The target is a phage protein from Eubacteriales. The site of interest runs along one face of a helix near its N-terminus and takes in nearby strand residues and a loop bearing two tyrosines.

Target sequence: MSILTKINRTNELKIALTSILKQVHSKAYYRKAPAKTDYPYLTYYLRHTKDGHQYDYFWEVHVWTRDIKLAEELADNIEGFDKCSYKDYYQTFDIDLESRNNVEDEDKEIQHIVLLFNLTYFDVKG

The starting binder is a three-helix miniprotein of 65 residues: DPVEQFANAVKNFSKEELREAIKEKFPQLREAEKEAKKNGSKEIKKYIHRLAQSIIVLKQLIAKQ

Modelled complex:
């Protein structure tokens, strides 16, 4: 049985993804920003899928700003992770962009862009 | 160097985020130690070492803030 069980892999993945996003903007959070966090900030979600010997995740990244130009700049920088690979001691995965969309919010001052990535995981056991 | 790589990755984490990372890593360390008693391979011993080192780094970063 691998010591990288489902919960251990998710934790290391969250640390890695938070670190990756903080290269773009320091306020990067899993699922939900702390209450009263000032714009801009980034949030993200993970959805796990499993197929044979590889693990795949959908990584959904949200850009929140009050300035459409800033939102587009942040999204452009995040899009730069498309076709990149990430490796650390615990994990290796490829990052592939699936989509990028502007999302209308009830508050028209809020600018919201969503980027969806596919993460293709490689097992660490040789 | 994996320790330096990890330190750089989390250097911009808030105190709360660093504490949360420690809280998540302790169960991982306990599971790895339990597995090592069953299967003390070189790979699991190295993994345990790296987990312990990452927790030390996190604590040091908290102490600096």

Every structure and outcome here is a computational prediction, and none has been tested at the bench. Each step mutates the reference, meaning the best design so far, and is judged against it. Target residues are always identified as such, and all others belong to the binder.

## Step 1: R50I

R50, on helix 3, rests against target Y89. Would R50I give a better binder? Yes, the prediction is a better one, and it becomes the reference. I50 keeps the contact with target Y89, while F6 on helix 1 now meets target I15. A compact hydrophobic side chain probably suits the tyrosine ring better than a long, charged one.

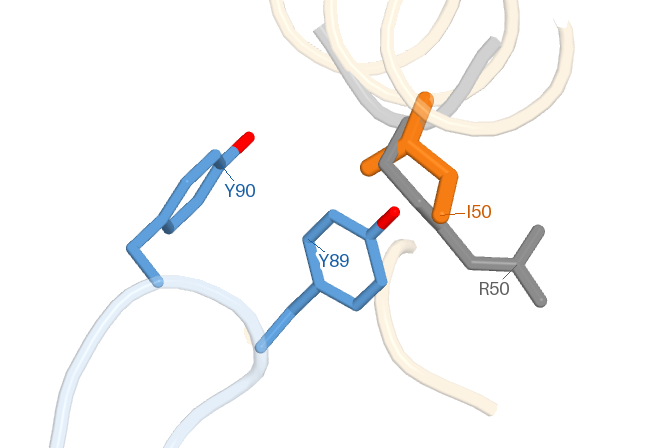
R50I beside target Y89 and Y90, with the old side chain in gray, the new one in orange and target residues in blue. The close-ups each come from a single predicted structure, whose polar contacts are dashed; the description keeps to bonds found in a majority of the models.

## Step 2: Q5E and Q28M

Q5, on helix 1, hydrogen-bonds to the backbone of target K87 and touches target D88. Q28, on helix 2, lies against target N8. Does the Q5E/Q28M variant lose affinity? Yes, predicted affinity falls, so the reference stays. The variant cannot be placed reliably on the target. Glutamate may be repelled by target D88, but either mutation could be responsible.

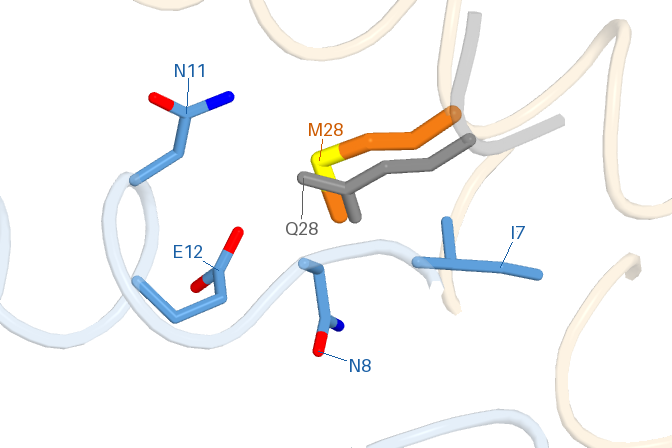
Q28M with target I7, N8, N11 and E12.

## Step 3: F13H and I44V

F13, in the loop after helix 1, nestles among target I15, T18, S19 and K22. I44, on helix 3, has no consistent partner on the target. Would F13H with I44V be a setback? Yes, modelled binding worsens, and both are dropped. The binding geometry becomes uncertain. Histidine may be too polar for the patch phenylalanine covers, though its effect can't be separated from that of I44V.

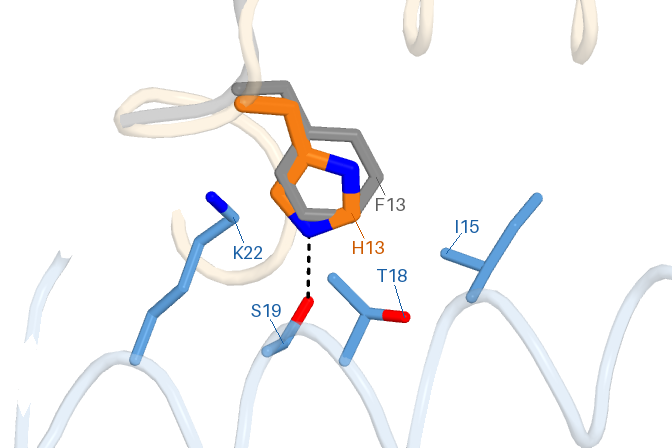
F13H with target I15, T18, S19 and K22.

## Step 4: S54R

S54, on helix 3, just grazes target Y90. Is binding lost with S54R? Yes, it is predicted to decline, and serine stays. Yet R54 forms a salt bridge with target E12 and leans on target Y90, while I44 picks up target L4. These added contacts don't explain the loss.

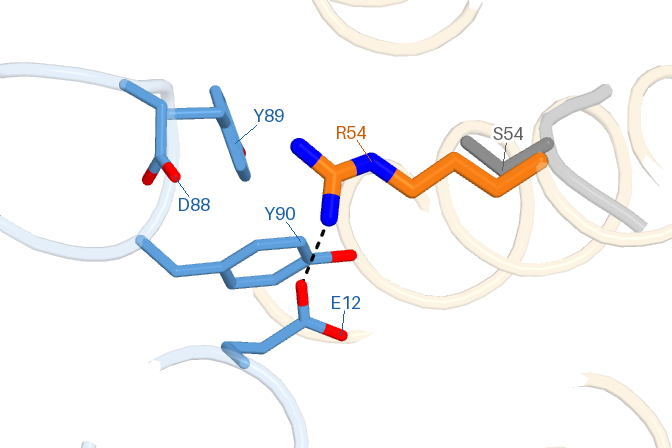
S54R with target E12, D88, Y89 and Y90.

## Step 5: I50R and I56V

I50 sits against target Y89, while I56, also on helix 3, makes no lasting target contact. Would I50R with I56V improve on the reference? No, the predicted binder is worse and is set aside. R50 still reaches target Y89, but F6 loses target I15. This mirrors step 1, making the restored arginine the likelier cause.

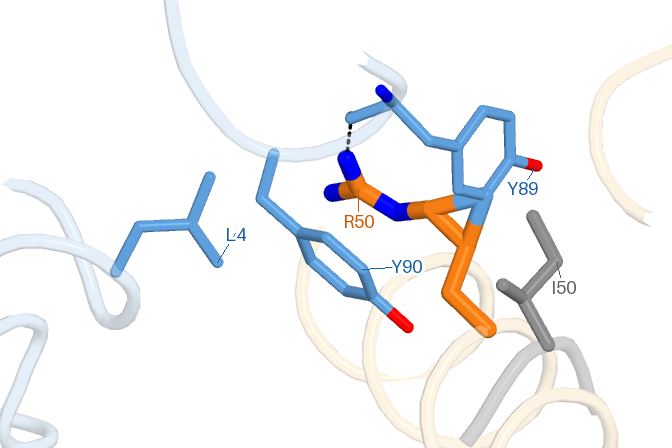
I50R with target L4, Y89 and Y90.

## Step 6: K23A

K23, on helix 2, has no regular contact with the target. Does the K23A variant lose affinity? No, it gains predicted affinity and becomes the reference. A23 doesn't engage the target either. Elsewhere, I44 gains target I3 and Q28 loses target N8. Alanine favors helices and may steady this one, but the contacts offer no clear explanation.

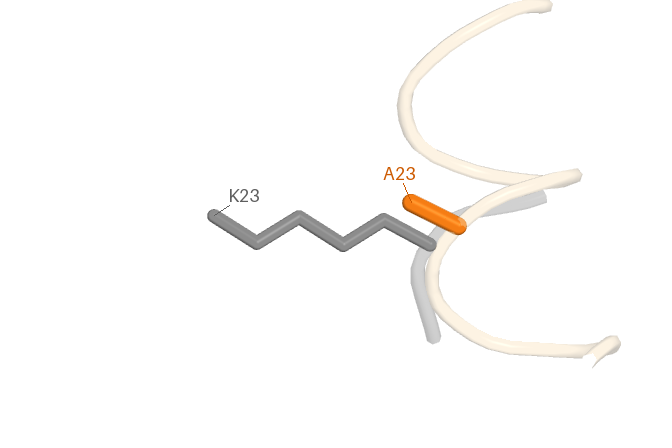
K23A, with no target residue near enough to draw.

## Step 7: S54R alongside A23

S54 still only brushes target Y90. Would S54R be a step backward in this background? Yes, computed binding worsens sharply, and the reference holds. R54 again pairs with target E12 and touches target Y90. However, K25 loses a hydrogen bond to target Y90, E35 a salt bridge to target K6, and I44 its contact with target I3. Making room for arginine may disturb the surrounding interface.

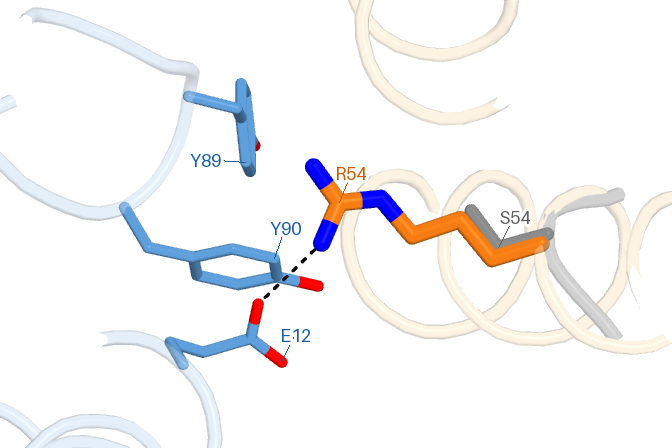
S54R with target E12, Y89 and Y90.

## Step 8: E17I

E17, on helix 2, forms a salt bridge with target K22. Is binding lost with E17I? Yes, predicted binding drops steeply, and the mutation is discarded. No dependable arrangement of the complex emerges. Isoleucine's side chain can neither pair with a charge nor form hydrogen bonds, so it probably leaves the target lysine without a suitable partner.

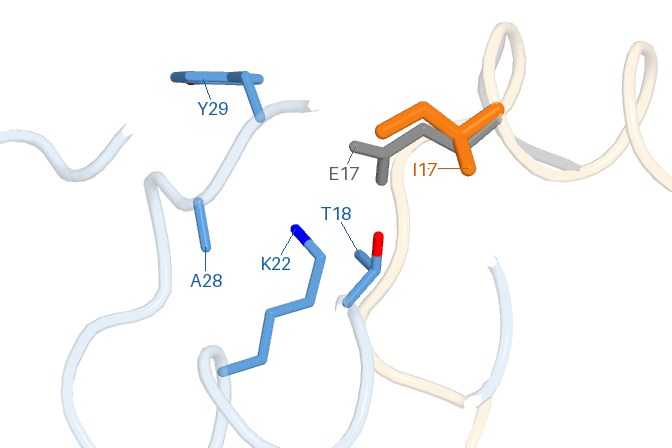
E17I overlaid on the earlier design's pose, with target T18, K22, A28 and Y29.

## Step 9: E17Q and I56K

The reference still has E17 paired with target K22, and I56 without a steady partner. Would E17Q with I56K give a better binder? Yes, it is predicted to, and both mutations carry forward.

Q17 hydrogen-bonds to target K22 and the backbone of target A28, while K56 remains unengaged. The backbone of N12 also bonds to target K22, and Q28 regains target N8. An amide can both donate and accept hydrogen bonds, which plausibly suits this spot, although I56K may contribute indirectly.

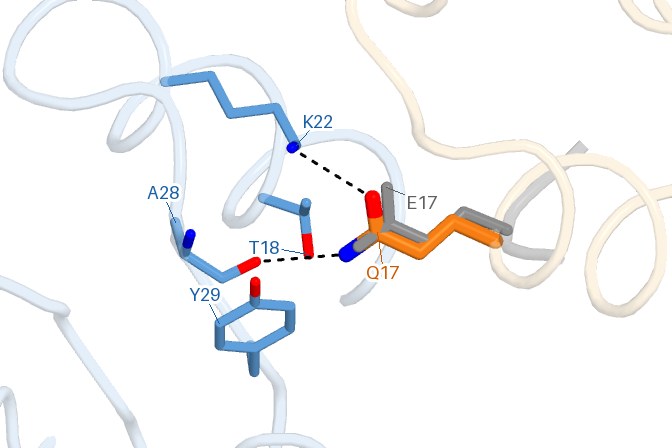
E17Q with target T18, K22, A28 and Y29.

## Step 10: A9D and F13I

A9, on helix 1, lightly touches target S19, and F13 covers target I15, T18, S19 and K22. Would A9D with F13I set the binder back? Yes, modelled binding is far worse, and neither is kept. Where the binder sits is no longer clear. Isoleucine may fail to replace the ring's broad surface, or aspartate may put a charge where there is little room for it.

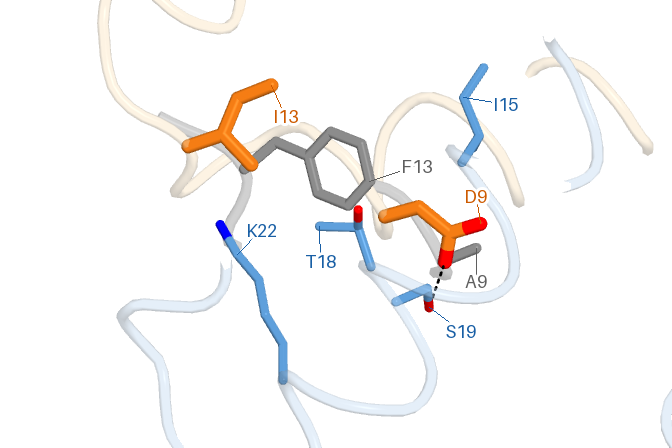
F13I and A9D with target I15, T18, S19 and K22.

## Step 11: E24Y and Y47E

E24, on helix 2, hydrogen-bonds to target N8 and touches target N11. Y47, on helix 3, lies against target I3, I7 and Y89. Would E24Y with Y47E be a step backward? No, the prediction is a step forward, and this becomes the reference.

Y24 spreads over target N11, E12 and I15 and hydrogen-bonds to target E12. E47 only skims target Y89, and K25 loses its hydrogen bond to target Y90. The gain could come from the new ring, from removing a negative charge near target E12, or from replacing Y47.

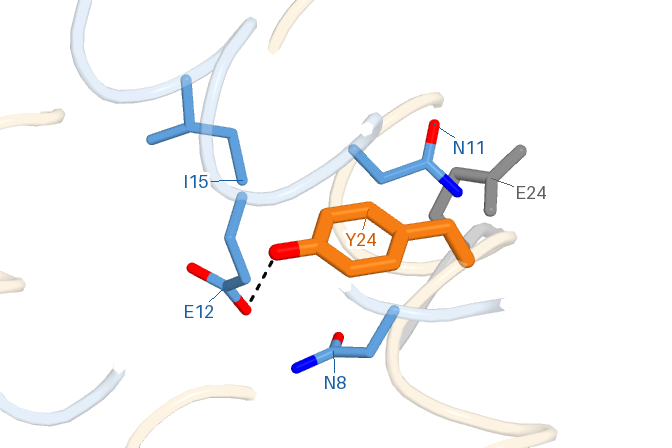
E24Y with target N8, N11, E12 and I15.

## Step 12: E47S

E47 makes only glancing contact with target Y89. Is binding lost with E47S? No, predicted binding is preserved, and the reference keeps E47. S47 hydrogen-bonds to target Y89 and Q28 to target E12, but F6 loses target I15 and Y24 loses target E12. The gains and losses may roughly cancel.

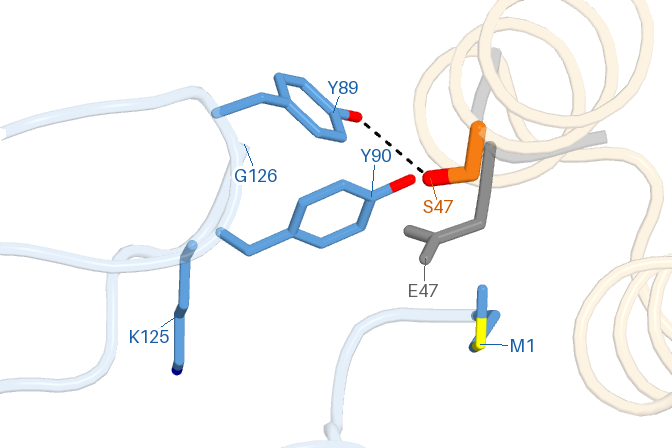
E47S with target M1, Y89, Y90, K125 and G126.

## Step 13: D1G and S54R

Neither D1, at the binder's N-terminus, nor S54 has a stable target contact in this reference. Would D1G with S54R make a better binder? No, the computed result is far worse, and both are rejected. The variant finds no convincing position on the target. Its earlier results make S54R the main suspect.

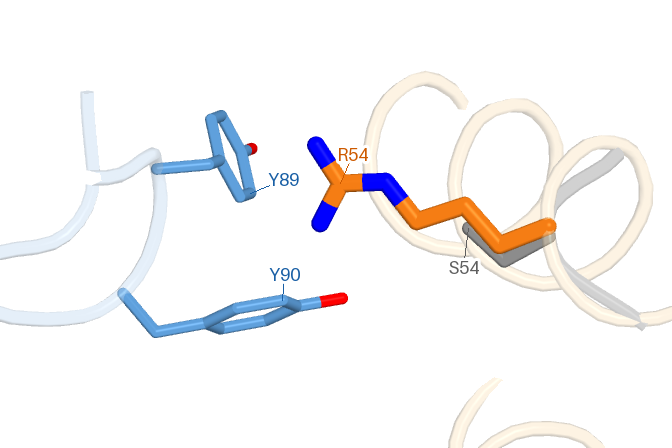
S54R overlaid on the earlier design's pose, with target Y89 and Y90.

## Step 14: S54R without D1G

Here S54, still without a firm partner, is mutated alone. Does the S54R variant lose affinity? Yes, predicted affinity falls heavily, so serine remains. Again the complex has no trustworthy geometry. Arginine is therefore enough to cause a large loss without D1G, perhaps by crowding the space near target Y90.

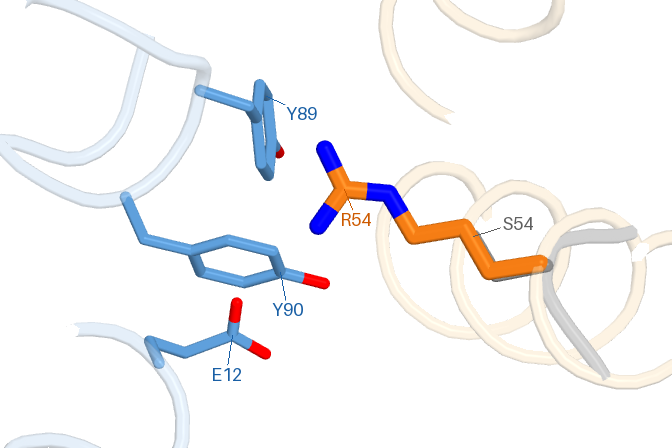
S54R overlaid on the earlier design's pose, with target E12, Y89 and Y90.

## Step 15: A21T

A21, on helix 2, is only just within reach of target I15. Would A21T be a step backward? No, in the prediction it is more like standing still, and alanine stays. T21 settles against target I15, while Y24 hydrogen-bonds to the backbone of target N8 and Q28 also bonds to that residue. There seems to be room for a slightly larger side chain, but little benefit.

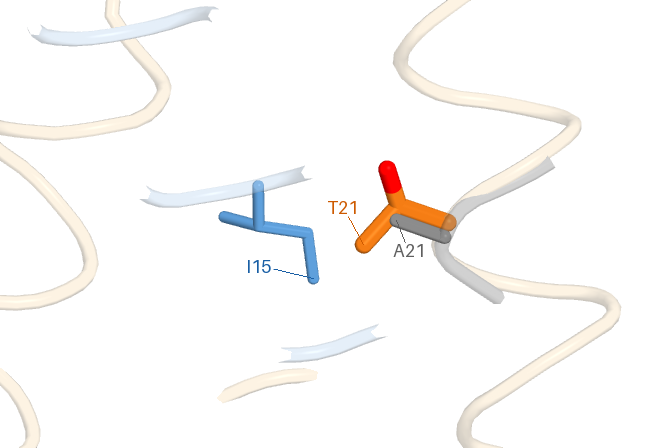
A21T with target I15.

## Step 16: Q28M and S54R

Q28 rests on target N8, while S54 has no persistent contact. Is binding lost with Q28M and S54R? Yes, modelled binding declines greatly, and the reference is unchanged. The binder's placement is too uncertain to read contacts from. S54R alone already causes a large loss, so this says little about methionine.

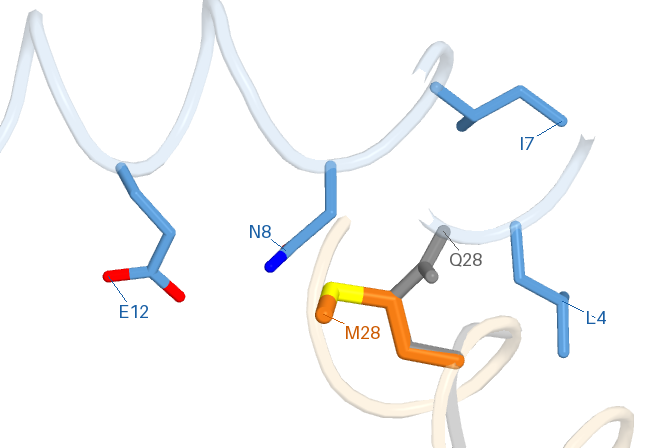
Q28M overlaid on the earlier design's pose, with target L4, I7, N8 and E12.

## Step 17: Y24A

Y24 lies across target N11, E12 and I15, with a hydrogen bond to target E12. Would Y24A give a better binder? No, the prediction is an equivalent one, and tyrosine stays. A24 touches only target N11, and Q28 gains a hydrogen bond to target N8. The ring thus looks dispensable, suggesting that step 11 owed more to removing E24 or to Y47E.

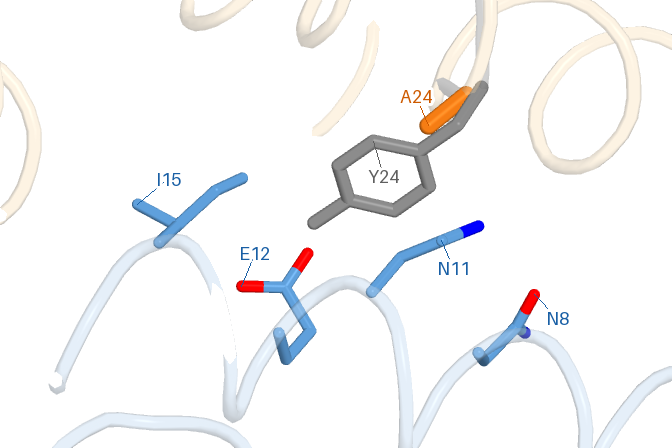
Y24A with target N8, N11, E12 and I15.

## The best design and what the target wants

The best design is the reference from step 11. It carries E17Q, K23A, E24Y, Y47E, R50I and I56K, and is predicted to bind far better than the start, with a confidently modelled interface.

Final sequence: DPVEQFANAVKNFSKEQLREAIAYKFPQLREAEKEAKKNGSKEIKKEIHILAQSIKVLKQLIAKQ

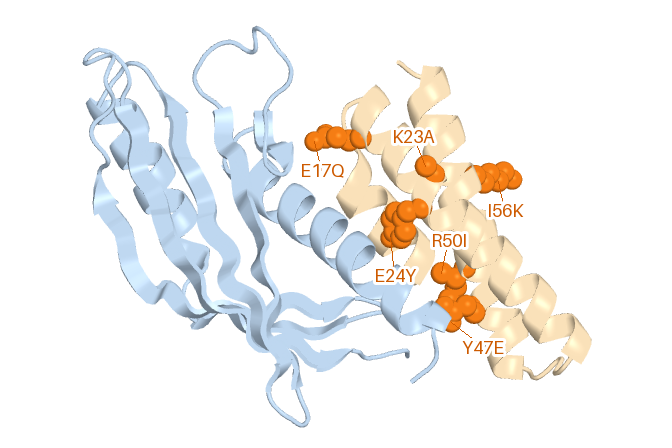
The final complex, with the target in pale blue, the binder in pale orange and side chains that differ from the start as orange spheres.

Along the target helix, the predictions favor hydrophobic contacts flanked by polar ones. F13 covers target I15, T18, S19 and K22, and F6 joins it at target I15. Phenylalanine is the safest choice at position 13, although both replacements came with a second mutation. Position 17 appears to need a hydrogen-bonding partner for target K22, and glutamine also reaches the backbone of target A28. Further along, K25 pairs with target E12, Q28 meets target N8 and E31 meets target L4.

At the target's tyrosine loop, the predictions favor isoleucine over arginine at position 50, which shares target Y89 with P2. Q5 holds the backbone of target K87 nearby. Away from the interface, alanine is preferred to lysine at position 23. Other positions are more forgiving: 21 accepts alanine or threonine, 24 tyrosine or alanine, and 47 glutamate or serine.

The predictions argue against isoleucine at 17 and against the pairs Q5E/Q28M, F13H/I44V and A9D/F13I. Most consistently, they favor keeping the small serine at 54 over arginine, which weakens predicted binding in every background tried, even when it adds a salt bridge.